# Mutants of a minibinder designed against ribosomal protein bL21

The target is large ribosomal subunit protein bL21 from a Chloroflexota bacterium.

Target sequence: MYVVMQIGTRQYIASEGNTIDIDKIDKDPGEAVTFDNILLINSKDKITLGKPHIEGAKVEATVETHLRDKKVLAFRYKNKTRSGTKRGHRQHKTKILINKINIGQKKTIKKSTENK

Starting binder sequence: GPSDAAEAAEIAQMIAIIEDIIRKLRRMLEEYEEELEEAGDDEEIEEYIRQIRFILADLERQLADLRRRLRRLLAQ

Folding the sequences together gives this model.
Amino acid sequence: MYVVMQIGTRQYIASEGNTIDIDKIDKDPGEAVTFDNILLINSKDKITLGKPHIEGAKVEATVETHLRDKKVLAFRYKNKTRSGTKRGHRQHKTKILINKINIGQKKTIKKSTENK
Amino acid sequence: GPSDAAEAAEIAQMIAIIEDIIRKLRRMLEEYEEELEEAGDDEEIEEYIRQIRFILADLERQLADLRRRLRRLLAQ
Repeated sequence: MYVVMQIGTRQYIASEGNTIDIDKIDKDPGEAVTFDNILLINSKDKITLGKPHIEGAKVEATVETHLRDKKVLAFRYKNKTRSGTKRGHRQHKTKILINKINIGQKKTIKKSTENK
Repeated sequence: GPSDAAEAAEIAQMIAIIEDIIRKLRRMLEEYEEELEEAGDDEEIEEYIRQIRFILADLERQLADLRRRLRRLLAQ
């Protein structure tokens, strides 16, 4: 099962038990964080699409560490027409562990349990 | 090296995941576009189309980047 979530201006693919590198967030290692901007769920060869979010879906994650992306410095040499204006602009990342993906529940016409 | 092989395998796995999602989204997009043509003017269908295109644009950029990274690793 995979989900696509929006964090800031970027989209990330998340699966339980995996780590991903996202744009830096202001949280300390060990802190929990929850993301609720879930754009789609891919489960058992079926995609569920949000409008624009999937209601009730959440990703629970833990901050593992903060990283500095060295590839930004190497990229400067490949942009010959650009100046060194990127010297103060570094790609700061946060590694997060995806602990749990909570999928929203569908309402049913059947009388079952009340969520109130 | 061996660490390059492990990294290449991880990248290839992510490529396969993204390709699967893109394929499914493109099929859904085609179906909604046909529905919109038949319905003429339907704001809900148009919103689904915009949402799919929004997701596809980013996933296709990620896929292209991963393919370039994989080619660089395999050329080493």

All structures and outcomes here are computed predictions, not measurements.

## 1. Asp20Glu + Glu44Arg

Asp20Glu + Glu44Arg is predicted to impair binding relative to the starting design, the initial reference. It lengthens an acid in binder helix 1 and reverses a charge in helix 2. Neither design docks convincingly, so contacts cannot explain the difference.

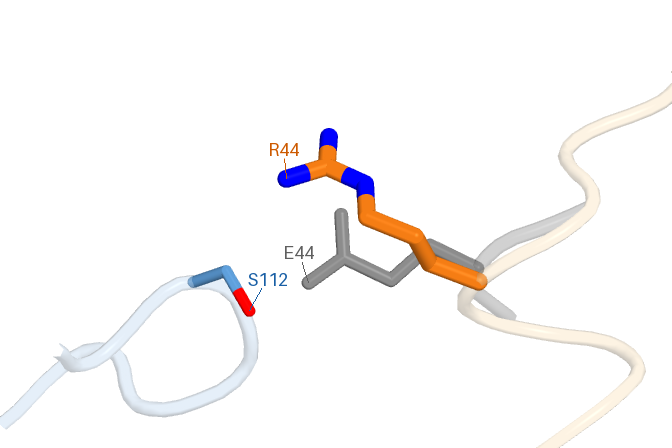
Glu44Arg near target Ser112, with the reference overlaid on the mutant pose (old side chain gray, new orange, target residues blue). The close-ups each come from a single predicted structure, whose polar contacts are dashed; some don't hold up in repeat predictions, and the text doesn't count them.

## 2. Ile18Gly + Asp20Glu

Modelled with the target, Ile18Gly + Asp20Glu is seemingly a weaker binder. Glycine removes a hydrophobic side chain and may loosen helix 1, but the docking remains too uncertain to assign a cause.

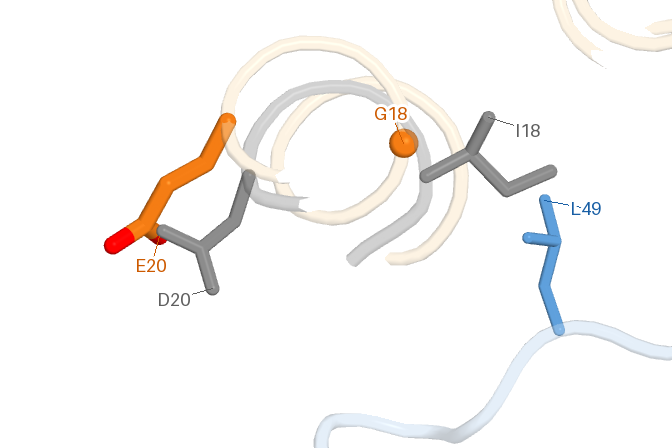
Ile18Gly + Asp20Glu near target Leu49, with the reference overlaid on the mutant pose.

## 3. Ile55Val + Leu59Phe

In the Ile55Val + Leu59Phe mutant, predicted recognition of the target is poorer. One hydrophobic side chain in helix 2 shrinks and another becomes aromatic, without a reliable binding mode emerging.

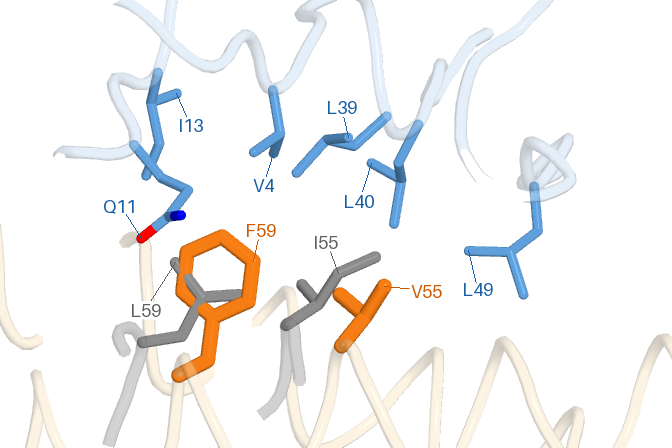
Ile55Val + Leu59Phe with target Val4, Gln11, Ile13, Leu39, Leu40 and Leu49.

## 4. Gln51Glu + Ile55Leu

If Gln51Glu + Ile55Leu is introduced, binding is expected to weaken. Helix 2 gains a negative charge and a differently branched side chain, and its position on the target stays unresolved.

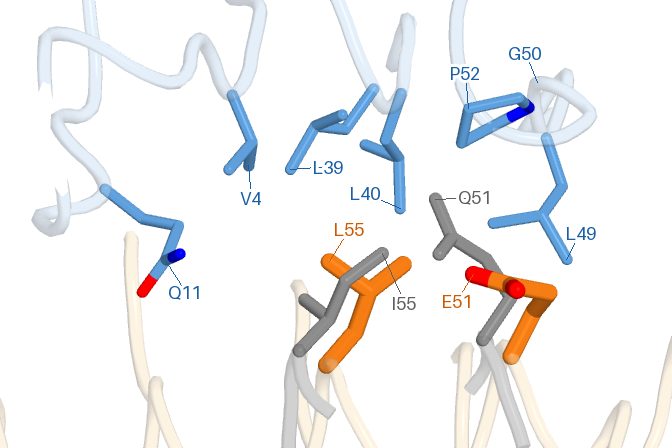
Gln51Glu + Ile55Leu with target Val4, Gln11, Leu39, Leu40, Leu49, Gly50 and Pro52.

## 5. Met28Arg + Leu59Tyr

Met28Arg + Leu59Tyr is computed to weaken binding. Each helix exchanges a nonpolar side chain for a larger, more polar one. There are again no trustworthy contacts to interpret.

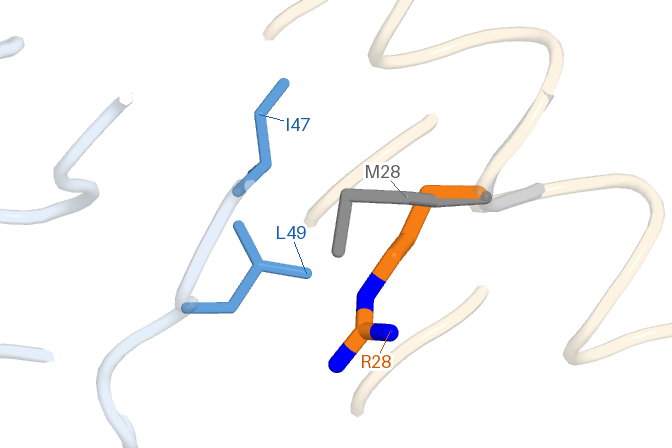
Met28Arg near target Ile47 and Leu49, with the reference overlaid on the mutant pose.

## 6. Leu25Tyr + Tyr48Glu

The modelled Leu25Tyr + Tyr48Glu mutant appears to bind less well. Helix 1 gains an aromatic ring, while helix 2 trades one for an acid. Placement is still uncertain, and the starting design remains the reference.

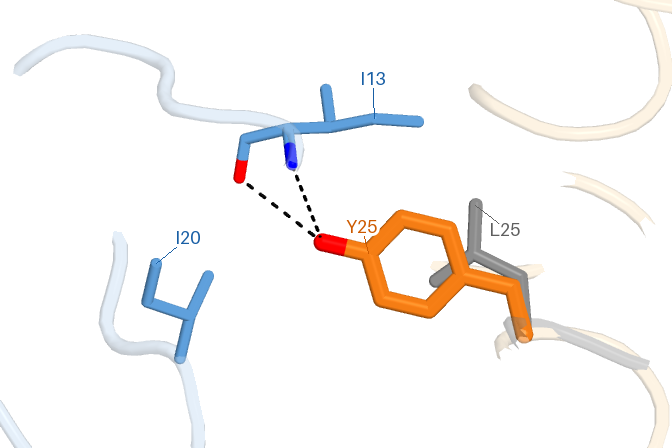
Leu25Tyr near target Ile13 and Ile20, with the reference overlaid on the mutant pose.

## 7. Met28Leu

With Met28Leu, predicted recognition is far better. The binder now docks in a well-defined way, with Leu28 of helix 1 resting against Leu49 on a target strand. Leucine is branched and less flexible than methionine, which may suit this hydrophobic surface. This mutant becomes the reference.

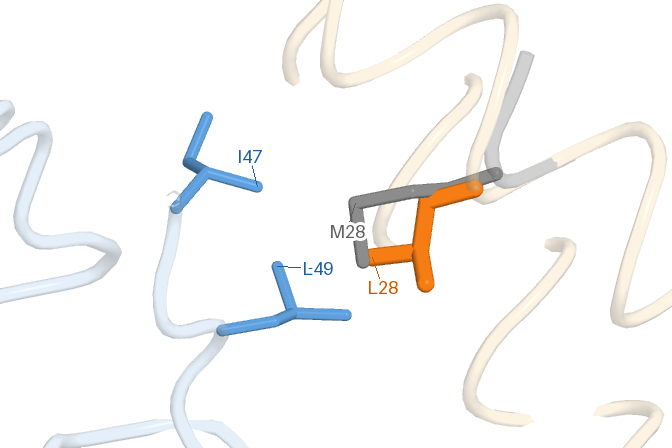
Met28Leu with target Ile47 and Leu49.

## 8. Lys24Phe

If Lys24Phe is introduced, the predicted result is severe impairment. In the reference, Lys24 of helix 1 hydrogen-bonds to target Asn42 and the backbone of target Lys44, and lies along target Ile47. Phenylalanine cannot form those bonds, which plausibly explains why the mutant no longer docks reliably.

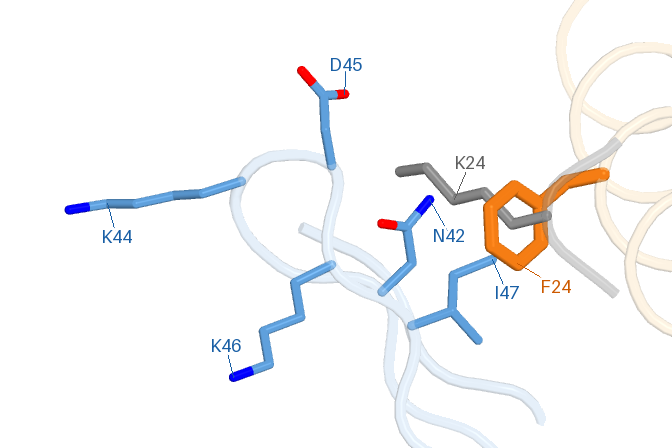
Lys24Phe with target Asn42, Lys44, Asp45, Lys46 and Ile47.

## 9. Ile21Tyr

Ile21Tyr is predicted to impair binding greatly. Ile21 of helix 1 sits against target Leu40 and Asn42, whereas the tyrosine mutant has no dependable placement. The long ring and its hydroxyl may not fit a space suited to a compact aliphatic group.

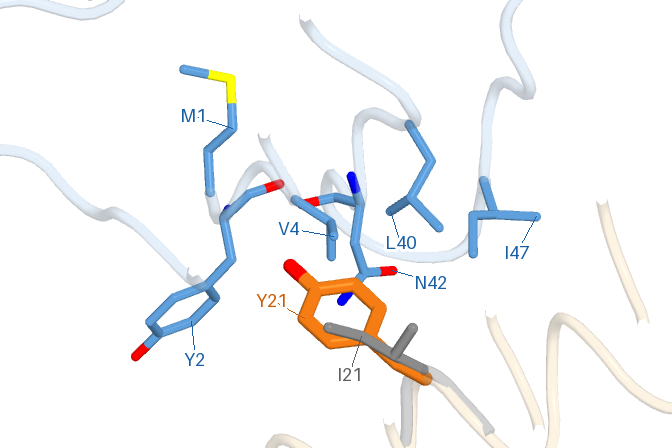
Ile21Tyr overlaid on the reference pose, with target Met1, Tyr2, Val4, Leu40, Asn42 and Ile47.

## 10. Ile17Arg + Glu44Lys

In the model, Ile17Arg + Glu44Lys is seemingly a much weaker binder. In the reference, Ile17 contacts target Tyr2, and Glu44 forms a salt bridge with target Lys51. The mutant's docking is uncertain. Placing a charge at a hydrophobic contact or setting lysine against lysine could each be responsible.

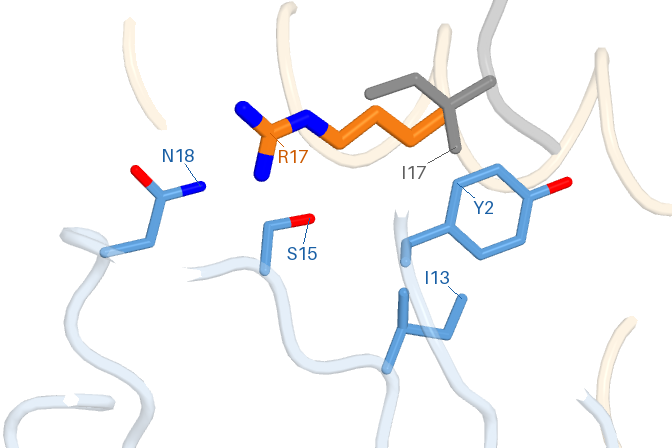
Ile17Arg with target Tyr2, Ile13, Ser15 and Asn18.

## 11. Glu47Ala + Asp58Gly

In the Glu47Ala + Asp58Gly mutant, predicted recognition is essentially intact. Both sites lie in helix 2. Binder position 47 makes no lasting target contact with either residue. Asp58 rests against target Gln11, which glycine only grazes, while binder Met14 gains contact with target Ile13. Neither acid appears essential, though losses and gains may cancel. The reference is unchanged.

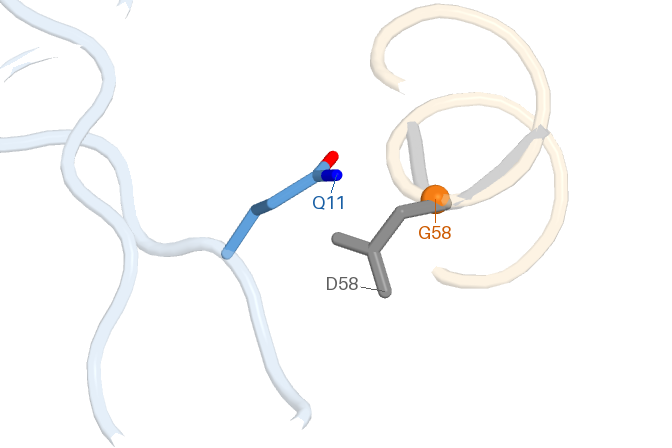
Asp58Gly near target Gln11, with the reference overlaid on the mutant pose.

## 12. Tyr32Phe + Ile52Ala

If Tyr32Phe + Ile52Ala is introduced, binding is expected to improve. Tyr32 in helix 1 has no persistent target contact, but Phe32 brushes target Leu49. In helix 2, Ala52 keeps only a trace of the contact Ile52 makes with that leucine.

Elsewhere, binder Met14, Leu28 and Glu44 gain packing against target Ile13, Ile47 and Lys51, respectively. Trimming the side chains near target Leu49 may let the helices settle more closely, although neither mutation is tested alone. Both are carried into the new reference.

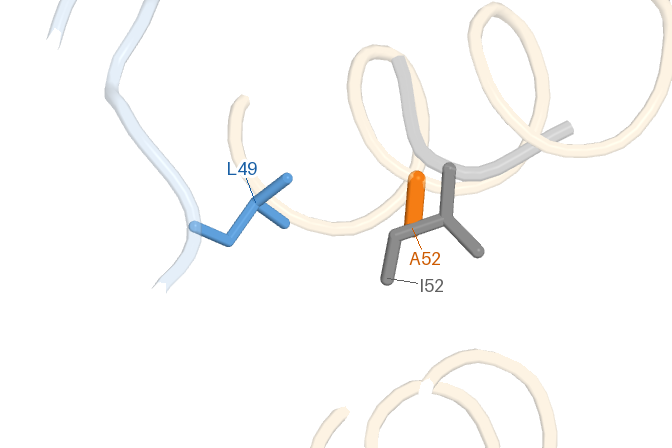
Ile52Ala with target Leu49.

## 13. Ala9Arg + Phe54Tyr

Ala9Arg + Phe54Tyr is predicted to reduce binding. Position 9 in helix 1 does not steadily engage the target before or after mutation. Phe54 in helix 2 lightly touches target Gln6 and Gln11, whereas Tyr54 hydrogen-bonds to Gln6. The contacts do not explain the decline, but they show that an added hydrogen bond does not guarantee a better prediction.

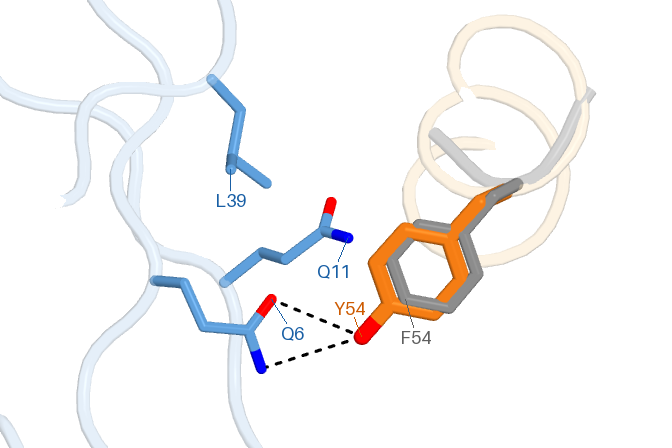
Phe54Tyr with target Gln6, Gln11 and Leu39.

## 14. Ile18Leu + Asp20Gly

Modelled in the complex, Ile18Leu + Asp20Gly appears to be a far weaker binder. The binder shifts: Ile18 contacts target Ile13, but Leu18 meets target Ile47 instead. Gly20 loses the hydrogen bond from Asp20 to target Asn42. Binder Met14 also leaves target Ile13, and Lys24 loses its bonds to the backbone of target Ser43 and Lys44. Either mutation could be unseating helix 1.

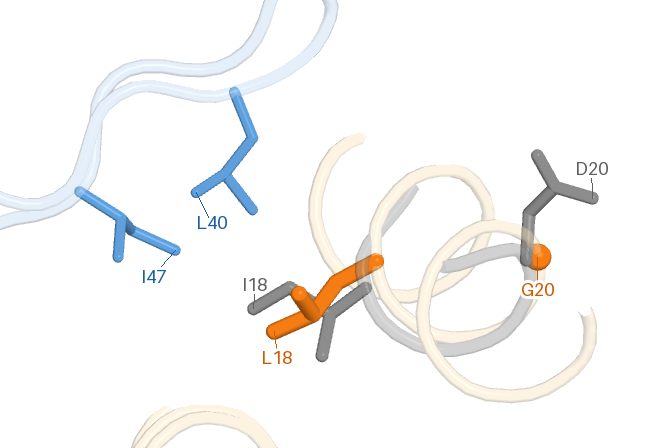
Ile18Leu + Asp20Gly near target Leu40 and Ile47, with the reference overlaid on the mutant pose.

## 15. Asp20Thr + Glu44Arg

In the Asp20Thr + Glu44Arg mutant, predicted recognition is much poorer. Asp20 bonds to target Asn42, and Glu44 both lies against target Lys51 and pairs with its charge. Neither replacement holds a stable contact. Binder Lys24 also loses its bond to the target Lys44 backbone, and Leu28 leaves target Ile47. Removing a polar anchor from each helix is a likely cause, but their contributions cannot be separated.

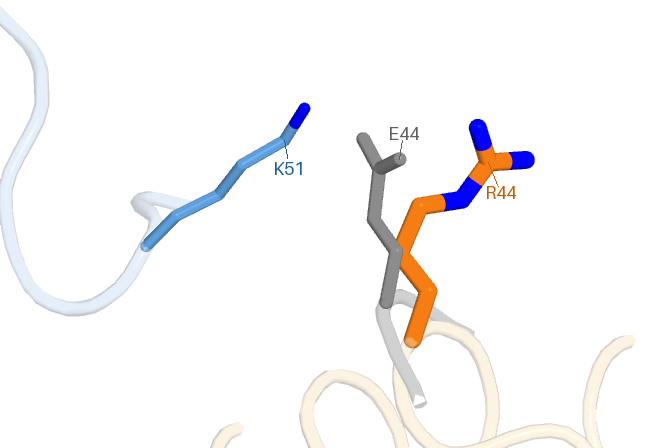
Glu44Arg with target Lys51.

## 16. Ile17Val + Gln51Ser

If Ile17Val + Gln51Ser is introduced, the predicted result is improvement. Val17 preserves the contact with target Tyr2. Gln51 in helix 2 lies against target Leu49 and Pro52 and hydrogen-bonds to the Pro52 backbone, whereas Ser51 only skims the target's Gly50–Pro52 loop.

Binder Leu28 regains packing against target Leu49, and Tyr48 now reaches target Gly50. Glu44 loses its packing against target Lys51 but keeps the salt bridge. The smaller side chains may allow a closer fit that outweighs the lost bond, though neither can be credited alone. Both mutations are retained.

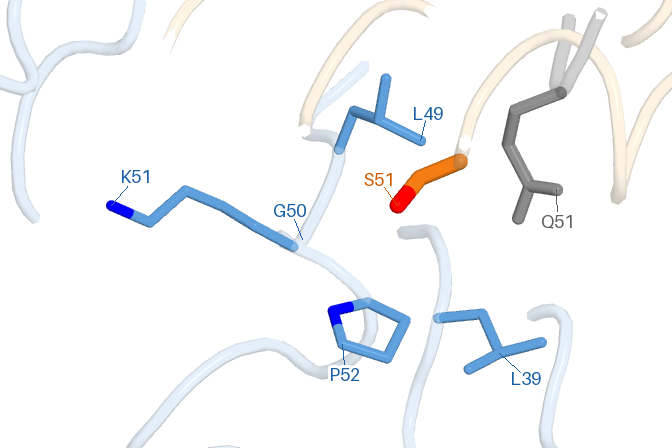
Gln51Ser with target Leu39, Leu49, Gly50, Lys51 and Pro52.

## The resulting design

The best design is mutant 16, which carries Ile17Val + Met28Leu + Tyr32Phe + Gln51Ser + Ile52Ala. Its interface is confidently modelled, and it is predicted to bind far better than the starting design.

Final binder sequence: GPSDAAEAAEIAQMIAVIEDIIRKLRRLLEEFEEELEEAGDDEEIEEYIRSARFILADLERQLADLRRRLRRLLAQ

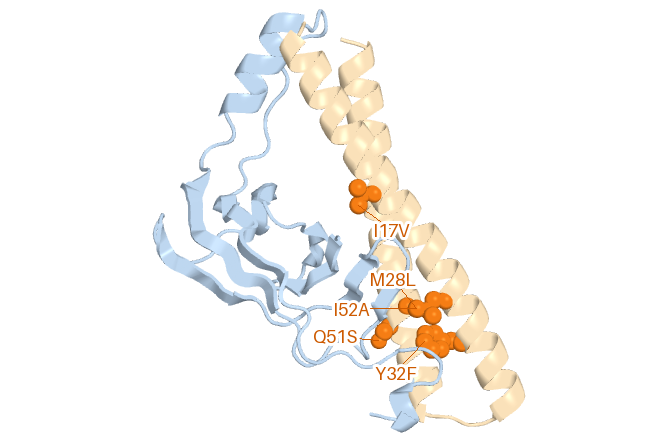
The whole final complex, with the target pale blue, the binder pale orange and side chains that differ from the start as orange spheres.

## What the predictions favor

The predictions favor aliphatic side chains over the target's hydrophobic strands. Binder Leu28 against target Leu49 and Ile21 against target Leu40 and Asn42 are each supported by a single mutation. Binder Leu25 and Ile55 extend this patch over target Leu39, Leu40 and Leu49. Binder Met14, Ile18 and Leu59 cover target Ile13, and Val17 meets target Tyr2.

Polar anchors surround this patch. The models favor binder Lys24 for target Asn42 and the Ser43–Lys44 backbone. With evidence only from paired mutations, they also favor Asp20 for target Asn42 and Glu44 for target Lys51 and Thr113. Binder Tyr48 spans target Leu49 to Lys51 and reaches Thr113, while binder Phe54, Asp58 and Gln62 gather around target Gln11.

Small residues at binder positions 51 and 52 are favored alongside Val17 and Phe32. The changes to avoid are tyrosine at 21, phenylalanine at 24 and, less certainly, replacing Asp20 or placing a positive charge at binder position 17 or 44.